The target is a protein of the glyoxalase/bleomycin resistance protein/dioxygenase superfamily from Terriglobales, or possibly one domain of it. Its site comprises strands and adjoining loops with exposed aromatic side chains, and the binder is a nanobody. All structures and binding outcomes here are computed predictions, and none comes from an assay.

Target sequence: MRLDPAPPIAKTLFEGVNPILRIDSLTISLDYYVRTLGFKIQWEAPFFVCVSRDRCHLFLSEGDQGHRGTWIWAGVTDVDALFAEYTAAGARIRHPPTNYPWGREMQVADPDGNILRLGCETKGSEATGEWLDMEGHRWDFIKGRWHREV

Starting nanobody sequence: QVQLVETGGGLVQAGGSLRLSCVASGGIEGIIYTGWFRQAPGKERDFVAGIFIIMGITYYQDSVKGRFTISRDNAKNTVYLQMNSLKPEDTAVYYCKALVRDRLAPDRYSDVWGRGTLVTVSS

Co-folded model of the target and the binder:
């Protein structure tokens, strides 16, 4: 059996992706995302708003669309500098900047329980630190294995 | 420049149905959202229903949920509002609005409104 070339495929480009975060109140969430987390309003419609910071865009959806407690990861150039900014602004830091084998990241909550994992490159001078999972359990990395704290 | 024309308004008895149409022309590629708003005499313009053109996500004012349906015909660049179980309190001028992204300045957005269509629901 001889394999022939596939027919030409119509080209299209992925033009980006915007997470849709379910929220209870645009008033509360916009105040938090804009004033505390440093996002700007890119555009607004009733019950649905696009906020952005640098190249990061998020949709905030008020009402019953989507699922609560969405977890997203976003890359930043310097998570320690951002941690200082967010601490001074009163952000809801769920877990501070911590080294992991995959990177250095912190967890920031919004008023609706959505979690922003904000990360950058691992800081080579620090060992792998504590992991806080979505259920609130803490884990330590000991001798190459994760162990749940009691 | 984007232009919107509403049609389908009229007089209808309570419990009846109407379908409103919002036909867009001009720079339609920039439209990201189309919504219906209504204004009763002496009142402010209120949101009724909206649809995000690409994503298809819809929102409804609580008072119209289950009675009104917003939809889009992609081929005709038309957004519809199907209004069922109409009540006298639905009497208003219904306006179509589009949120439009500027093609030459992609971080700029503007609202475009139609001229409106009157819906009168008699008891």
């Amino acid at each position: 059996m001889r394999l022939d070339p596939a027919p030409p495929i119509a080209k299209t480009l992925f033009e980006g992706v915007n997470p849709i975060l379910r929220i209870d109140s645009l008033t509360i969430s916009l105040d938090y995302y804009v004033r505390t987390l440093g996002f700007k309003i890119q555009w607004e419609a009733p019950f649905f708003v696009c906020v952005s910071r640098d190249r990061c865009h998020l949709f905030l959806s008020e009402g019953d669309q989507g699922h609560r407690g969405t977890w997203i990861w976003a890359g930043v150039t310097d998570v320690d500098a951002l941690f200082a900014e967010y601490t001074a602004a009163g952000a809801r830091i769920r877990h501070p900047p911590t080294n992991y084998p995959w990177g250095r990241e912190m967890q920031v909550a919004d008023p609706d329980g959505n979690i922003l994992r904000l990360g950058c490159e691992t800081k080579g001078s620090e060992a792998t630190g504590e992991w806080l999972d979505m259920e609130g359990h803490r884990w330590d990395f000991i001798k190459g294995r994760w162990h749940r704290e009691v | 420049q984007v232009q919107l024309v509403e049609t389908g308004g009229g007089l209808v008895q309570a419990g009846g149905s109407l379908r409103l149409s919002c036909v867009a022309s001009g720079g339609i590629e920039g439209i990201i959202y189309t919504g219906w708003f209504r204004q009763a005499p002496g009142k402010e313009r209120d949101f009724v229903a909206g649809i995000f053109i690409i994503m298809g996500i819809t929102y409804y004012q609580d008072s119209v949920k289950g009675r009104f349906t917003i939809s889009r015909d992609n081929a005709k660049n038309t957004v519809y509002l199907q209004m069922n179980s109409l009540k006298p309190e639905d009497t208003a001028v219904y306006y179509c609005k589009a949120l439009v992204r500027d093609r030459l300045a992609p971080d700029r957005y503007s609202d475009v409104w139609g001229r409106g269509t009157l819906v009168t629901v008699s008891s």

Numbering runs sequentially along each chain, without an antibody scheme. Every mutation is in the binder, and each trial modifies the current lead, initially the starting design.

The first trial puts histidine in place of Tyr33, glutamate in place of Ile57 and phenylalanine in place of Leu99. In CDR1, Tyr33 contacts target Ala45 and Pro46; in CDR2, Ile57 meets target Phe48 and Gln65; in CDR3, Leu99 lies against target Trp43. Predicted affinity decreases, and no reliable binding mode emerges. A charge beside target Phe48 may be costly, though the mutations cannot be separated.

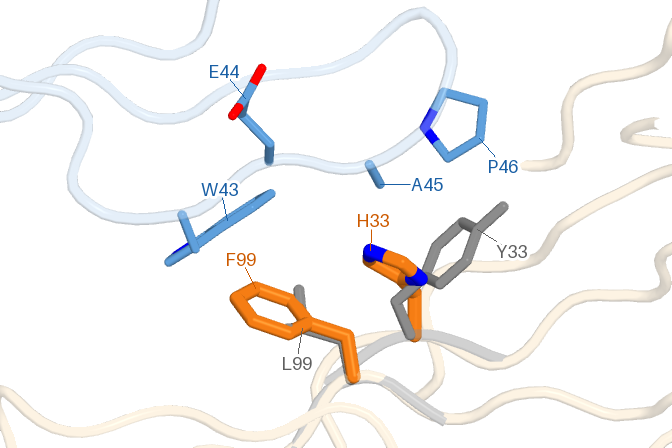
Phenylalanine at 99 and histidine at 33, overlaid on the earlier pose near target Trp43, Ala45 and Pro46, with old side chains gray, new ones orange and target residues blue. Here and below, any dashes link polar atoms that lie close in one sampled model; the text follows the consensus of the predictions, so the two can differ.

The second trial places histidine at Phe52, isoleucine at Tyr59 and glutamate at Leu99, the neighbour of target Trp43. Within CDR2, Phe52 touches target Trp43, Ala45 and Phe48, while Tyr59 rests on target Phe47 and Phe48 and hydrogen-bonds to target Ser61. Predicted affinity is lower, and the binder's placement is uncertain. Isoleucine cannot supply that hydrogen bond, and the other replacements bring polarity to a hydrophobic surface.

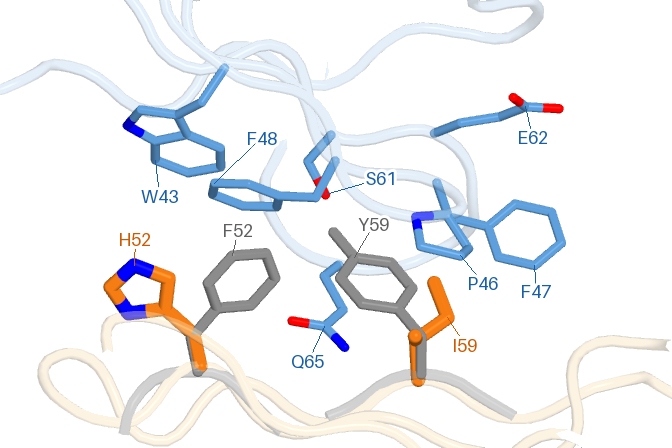
Isoleucine at 59 and histidine at 52, overlaid on the earlier pose near target Trp43, Phe47, Phe48 and Ser61.

The third trial has arginine in place of Pro106, a CDR3 residue without persistent target contact. The modelled interface deteriorates, leaving no dependable pose. The contacts offer no explanation.

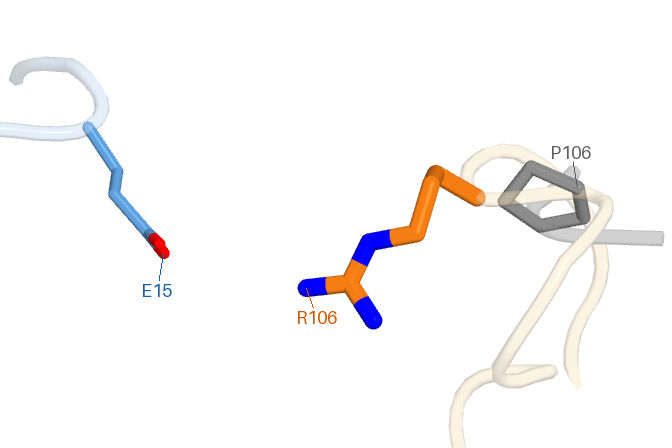
Arginine in place of Pro106, with target Glu15.

In the fourth trial, methionine replaces Thr58 of CDR2, which also lacks a stable contact. Predicted affinity is essentially unchanged. Methionine finds no partner either, and the mutation is not retained.

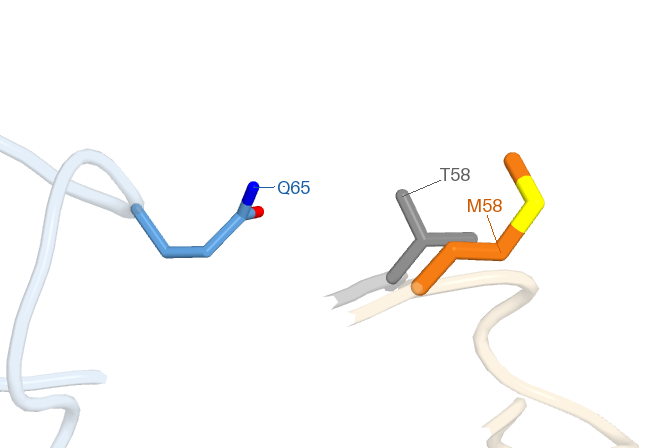
Methionine in place of Thr58, with target Gln65.

The fifth trial combines phenylalanine in place of Tyr33, arginine in place of Met55 and asparagine in place of Asp107. Tyr33 covers target Ala45 and Pro46, Met55 of CDR2 touches target Phe48 and Phe59, and Asp107 of CDR3 grazes target Gln42. Predicted affinity decreases, with no well-defined complex. Burying arginine's charge against the target's phenylalanines is one plausible cause.

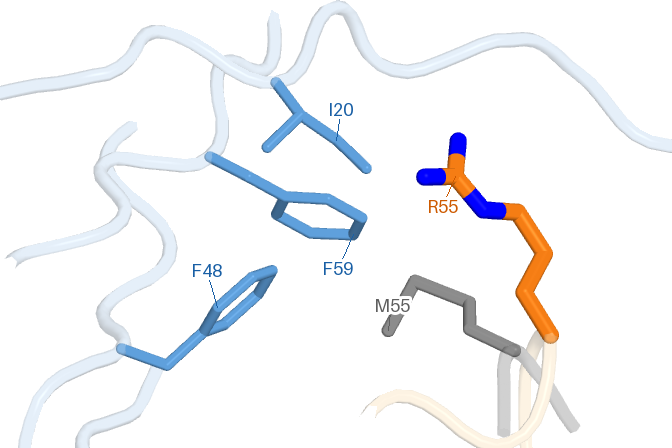
Arginine at 55, overlaid on the earlier pose near target Ile20, Phe48 and Phe59.

The sixth trial introduces leucine in place of Phe52, phenylalanine in place of Leu99 and aspartate in place of Tyr109 in CDR3. All three original residues contact target Trp43, and Tyr109 also reaches target Gln42. The modelled interface deteriorates and the pose is unresolved. Aspartate may be a poor neighbour for the indole ring, although its effect is not isolated.

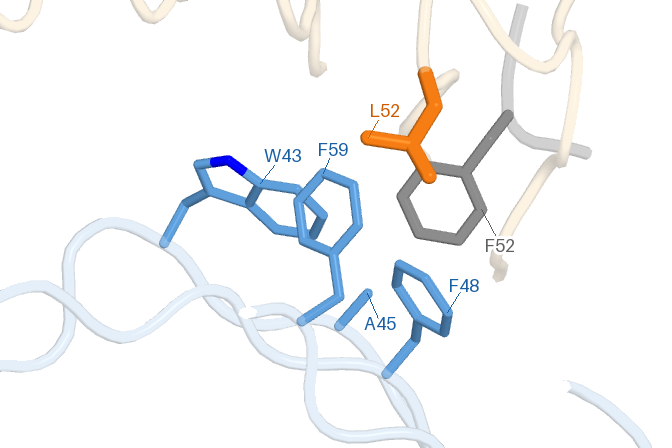
Leucine in place of Phe52, with target Trp43, Ala45, Phe48 and Phe59.

For the seventh trial, tyrosine replaces Ile32, a CDR1 contact of target Trp43, while threonine replaces Ile57 and tryptophan replaces Tyr59, both neighbours of target Phe48. Predicted affinity is lower, without a trustworthy pose. The larger rings may crowd the site, and tryptophan lacks the hydroxyl that tyrosine can offer target Ser61.

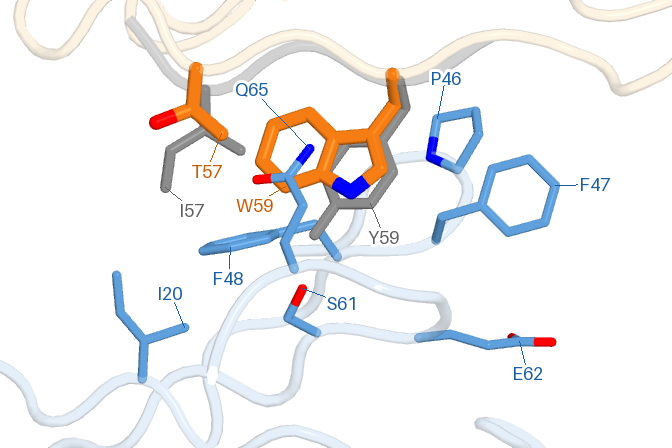
Tryptophan at 59 and threonine at 57, overlaid on the earlier pose near target Phe47, Phe48, Ser61 and Gln65.

The eighth trial puts leucine in place of Tyr59, the partner of target Ser61, with tyrosine in place of Leu99 and histidine in place of Tyr109, both beside target Trp43. Predicted affinity decreases, and the binder cannot be placed reliably. Each variant lacking Tyr59 has lost ground, suggesting that its ring and hydroxyl matter, but each carries other mutations.

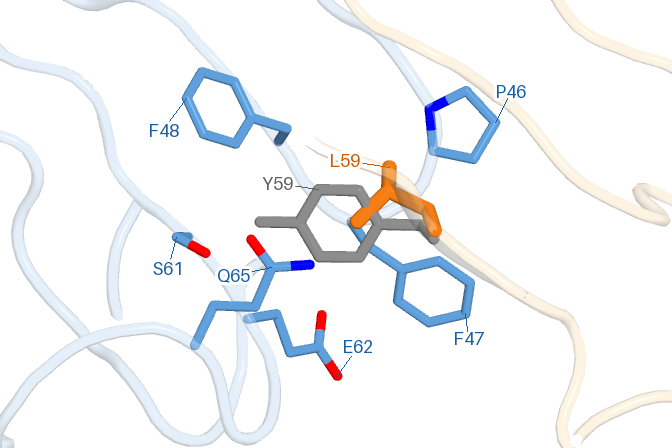
Leucine in place of Tyr59, with target Phe47, Phe48 and Ser61.

The ninth trial brings histidine in place of Tyr33, leucine in place of Ile57 and aspartate in place of Leu99. The original residues meet target Ala45 and Pro46, Phe48 and Gln65, and Trp43, respectively. The modelled interface deteriorates, and no clear pose is found. Increased polarity at 33 and 99 may be responsible.

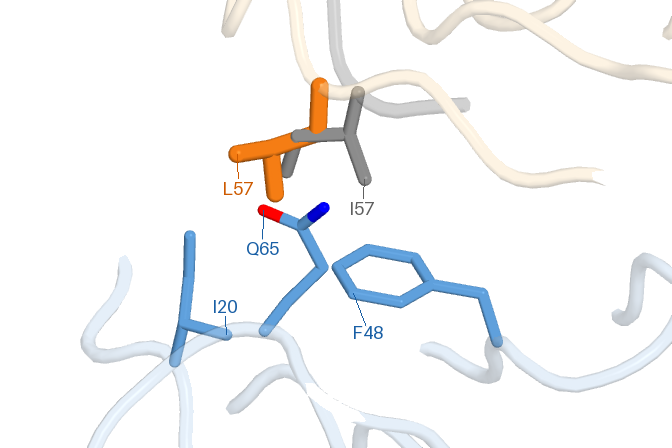
Leucine in place of Ile57, with target Ile20, Phe48 and Gln65.

The tenth trial has only leucine in place of Ile57, which touches target Phe48 and Gln65. Predicted affinity increases, and this variant becomes the current lead. Leu57 keeps the Phe48 contact and gives up Gln65. Branching farther from the backbone, leucine may fit the aromatic ring better. The ninth trial's loss therefore probably arises from its other mutations.

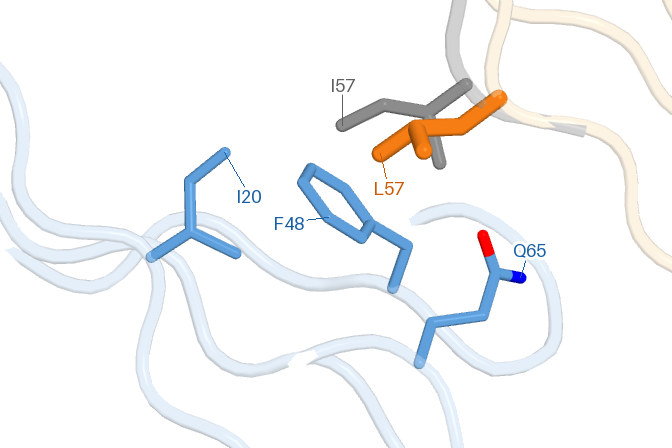
Leucine in place of Ile57, beside target Ile20, Phe48 and Gln65.

In the eleventh trial, glycine replaces Tyr33, which in the current lead rests on target Ala45. Predicted affinity is much lower, and the pose becomes uncertain. Removing the side chain probably leaves a gap over the target and may also loosen CDR1.

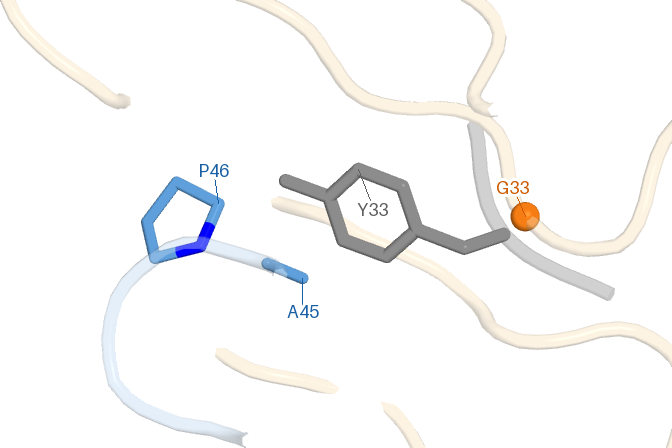
Glycine in place of Tyr33, with target Ala45 and Pro46.

The twelfth trial combines isoleucine in place of Phe52, arginine in place of Pro106 and valine in place of Tyr109. Phe52 now touches target Trp43 and Phe48, Pro106 has no lasting contact, and Tyr109 meets target Gln42 and Trp43. The modelled interface improves, and all three mutations enter the current lead. Ile52 retains only target Phe48, Val109 retains only target Trp43, Arg106 remains unengaged, and binder Leu99 loses Trp43. Compact hydrophobic residues may let the surfaces settle together, but none can be credited individually. Arg106, unfavourable alone in the third trial, is tolerated in this setting.

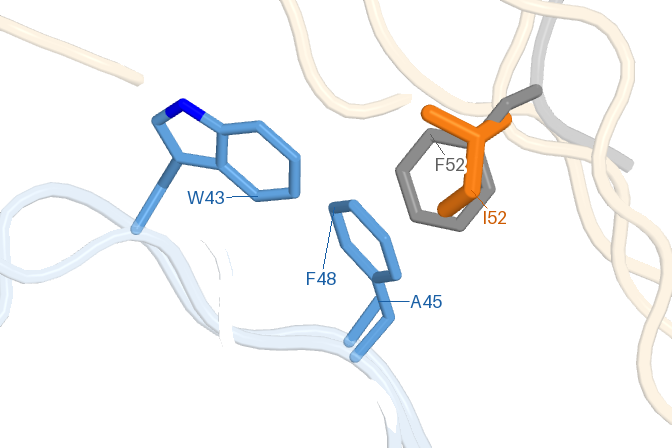
Isoleucine in place of Phe52, with target Trp43, Ala45 and Phe48.

The thirteenth trial places phenylalanine at Tyr33, leucine at Met55 and phenylalanine at Leu57. At this stage Tyr33 contacts target Ala45, Met55 contacts target Ile20, Phe48 and Phe59, and Leu57 contacts target Phe48. Predicted affinity decreases. Yet Phe33 adds target Pro46, Leu55 keeps methionine's partners, and Phe57 adds target Ile20 and Gln65. The broader contact does not explain the loss, which could reflect crowding at 57 or the missing hydroxyl at 33.

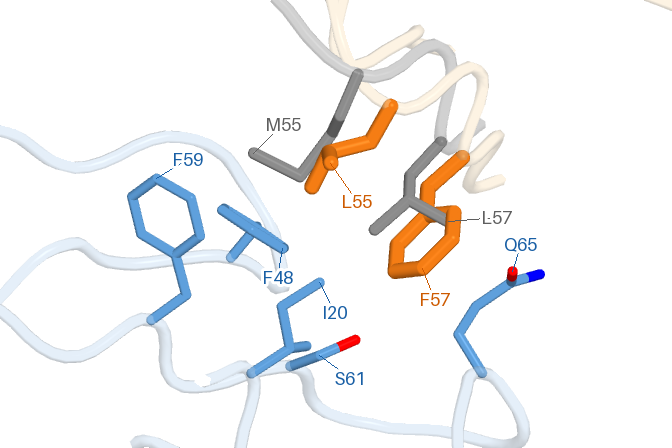
Leucine at 55 and phenylalanine at 57, with target Ile20, Phe48, Phe59 and Gln65.

The fourteenth trial puts isoleucine in place of Thr34, a CDR1 residue with no sustained target contact. Predicted affinity stays about level. Isoleucine also remains clear of the target, and the current lead stands.

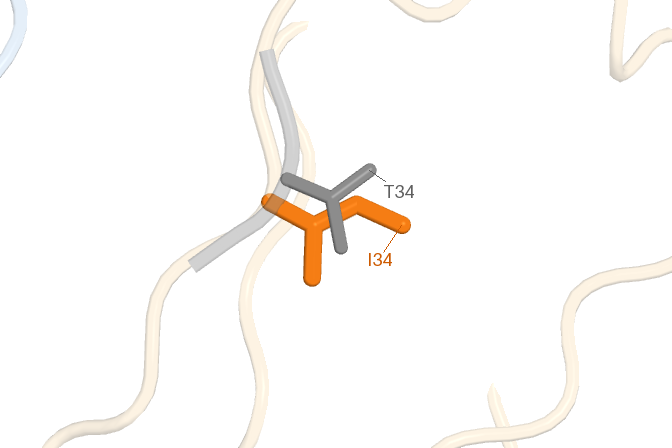
Isoleucine in place of Thr34, with no target residue close enough to draw.

The fifteenth trial joins isoleucine in place of Thr34 with arginine in place of Ile54 and leucine in place of Met55. Thr34 is unengaged, Ile54 of CDR2 only brushes target Phe59, and Met55 lies against target Ile20, Phe48 and Phe59. Predicted affinity is higher, and the current lead takes all three mutations. Leu55 preserves those contacts, while Ile34 and Arg54 make no stable ones. Since Ile34 alone is neutral, the gain may come from the less flexible leucine filling the hydrophobic patch, or from arginine suiting a probably exposed position.

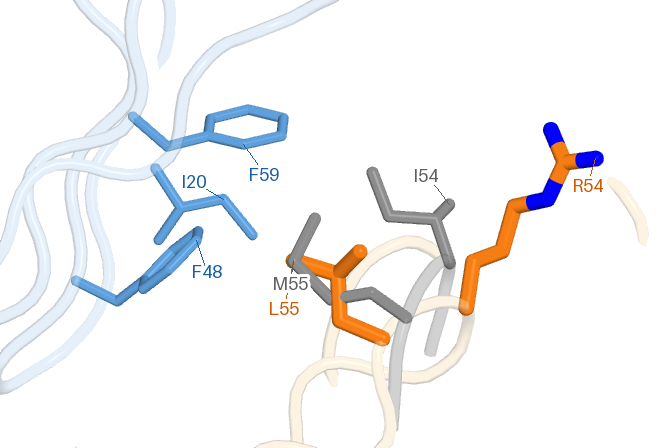
Leucine at 55 and arginine at 54, with target Ile20, Phe48 and Phe59.

The sixteenth trial sets valine in place of Leu55, Leu57 and Leu99. Leu55 touches target Ile20, Phe48 and Phe59, Leu57 adjoins target Phe48, and Leu99 now meets target Ala45. Predicted affinity decreases sharply, and no credible pose remains. Valine is hydrophobic but shorter, and probably fails to reach the target from one or more of these positions.

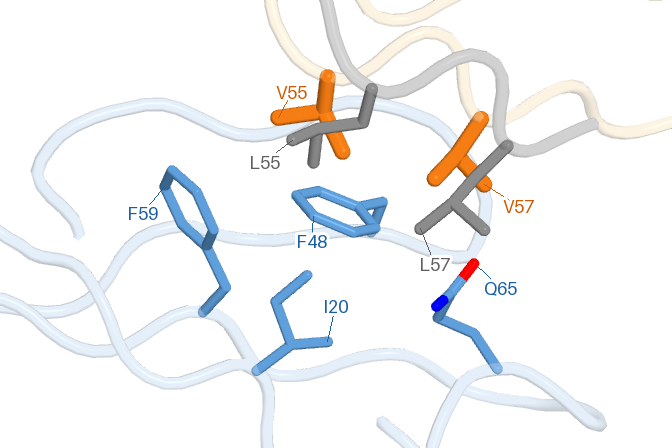
Valine at 55 and 57, with target Ile20, Phe48, Phe59 and Gln65.

The best design is thus that of the fifteenth trial, carrying Ile34, Ile52, Arg54, Leu55, Leu57, Arg106 and Val109. Its predicted affinity is far higher than the starting design's, although its interface is modelled with only moderate confidence.

Final nanobody sequence: QVQLVETGGGLVQAGGSLRLSCVASGGIEGIIYIGWFRQAPGKERDFVAGIIIRLGLTYYQDSVKGRFTISRDNAKNTVYLQMNSLKPEDTAVYYCKALVRDRLARDRVSDVWGRGTLVTVSS

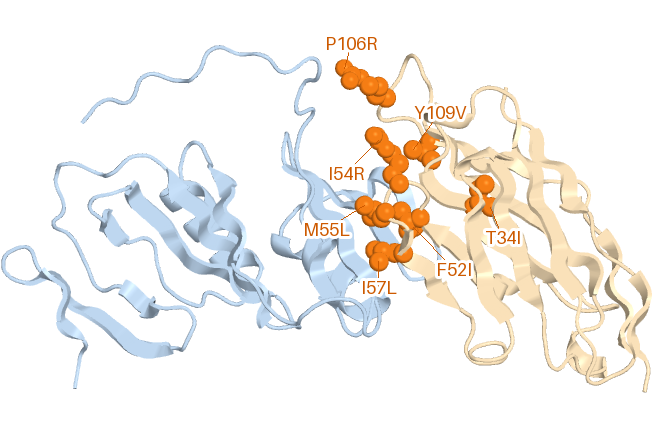
The whole final complex, with the target pale blue, the binder pale orange and side chains that differ from the start as orange spheres.

For this target, the predictions favor a closely fitted hydrophobic surface. Target Phe48 is central, met by binder Ile52, Leu55 and Leu57, with Leu55 extending to target Ile20 and Phe59. Binder Tyr59 supplies a ring against target Phe47 and Phe48 and a hydrogen bond to target Ser61, while the backbone of binder Thr58 bonds to target Gln65. Binder Tyr33 covers target Ala45 and Pro46, supported by Leu99 at Ala45 and by the binder's framework Phe37 and Phe47 at Pro46. Compact aliphatic residues, binder Ile32 and Val109, suffice at target Trp43.

The clearest single-mutation evidence favors leucine over isoleucine at 57 and argues against stripping the side chain from 33. More tentatively, because they rest on combined mutations, the predictions favor keeping Tyr59 and avoiding charges at 55, 57, 99 and 109, a bulky ring at 57, and the joint shortening of the leucines at 55, 57 and 99.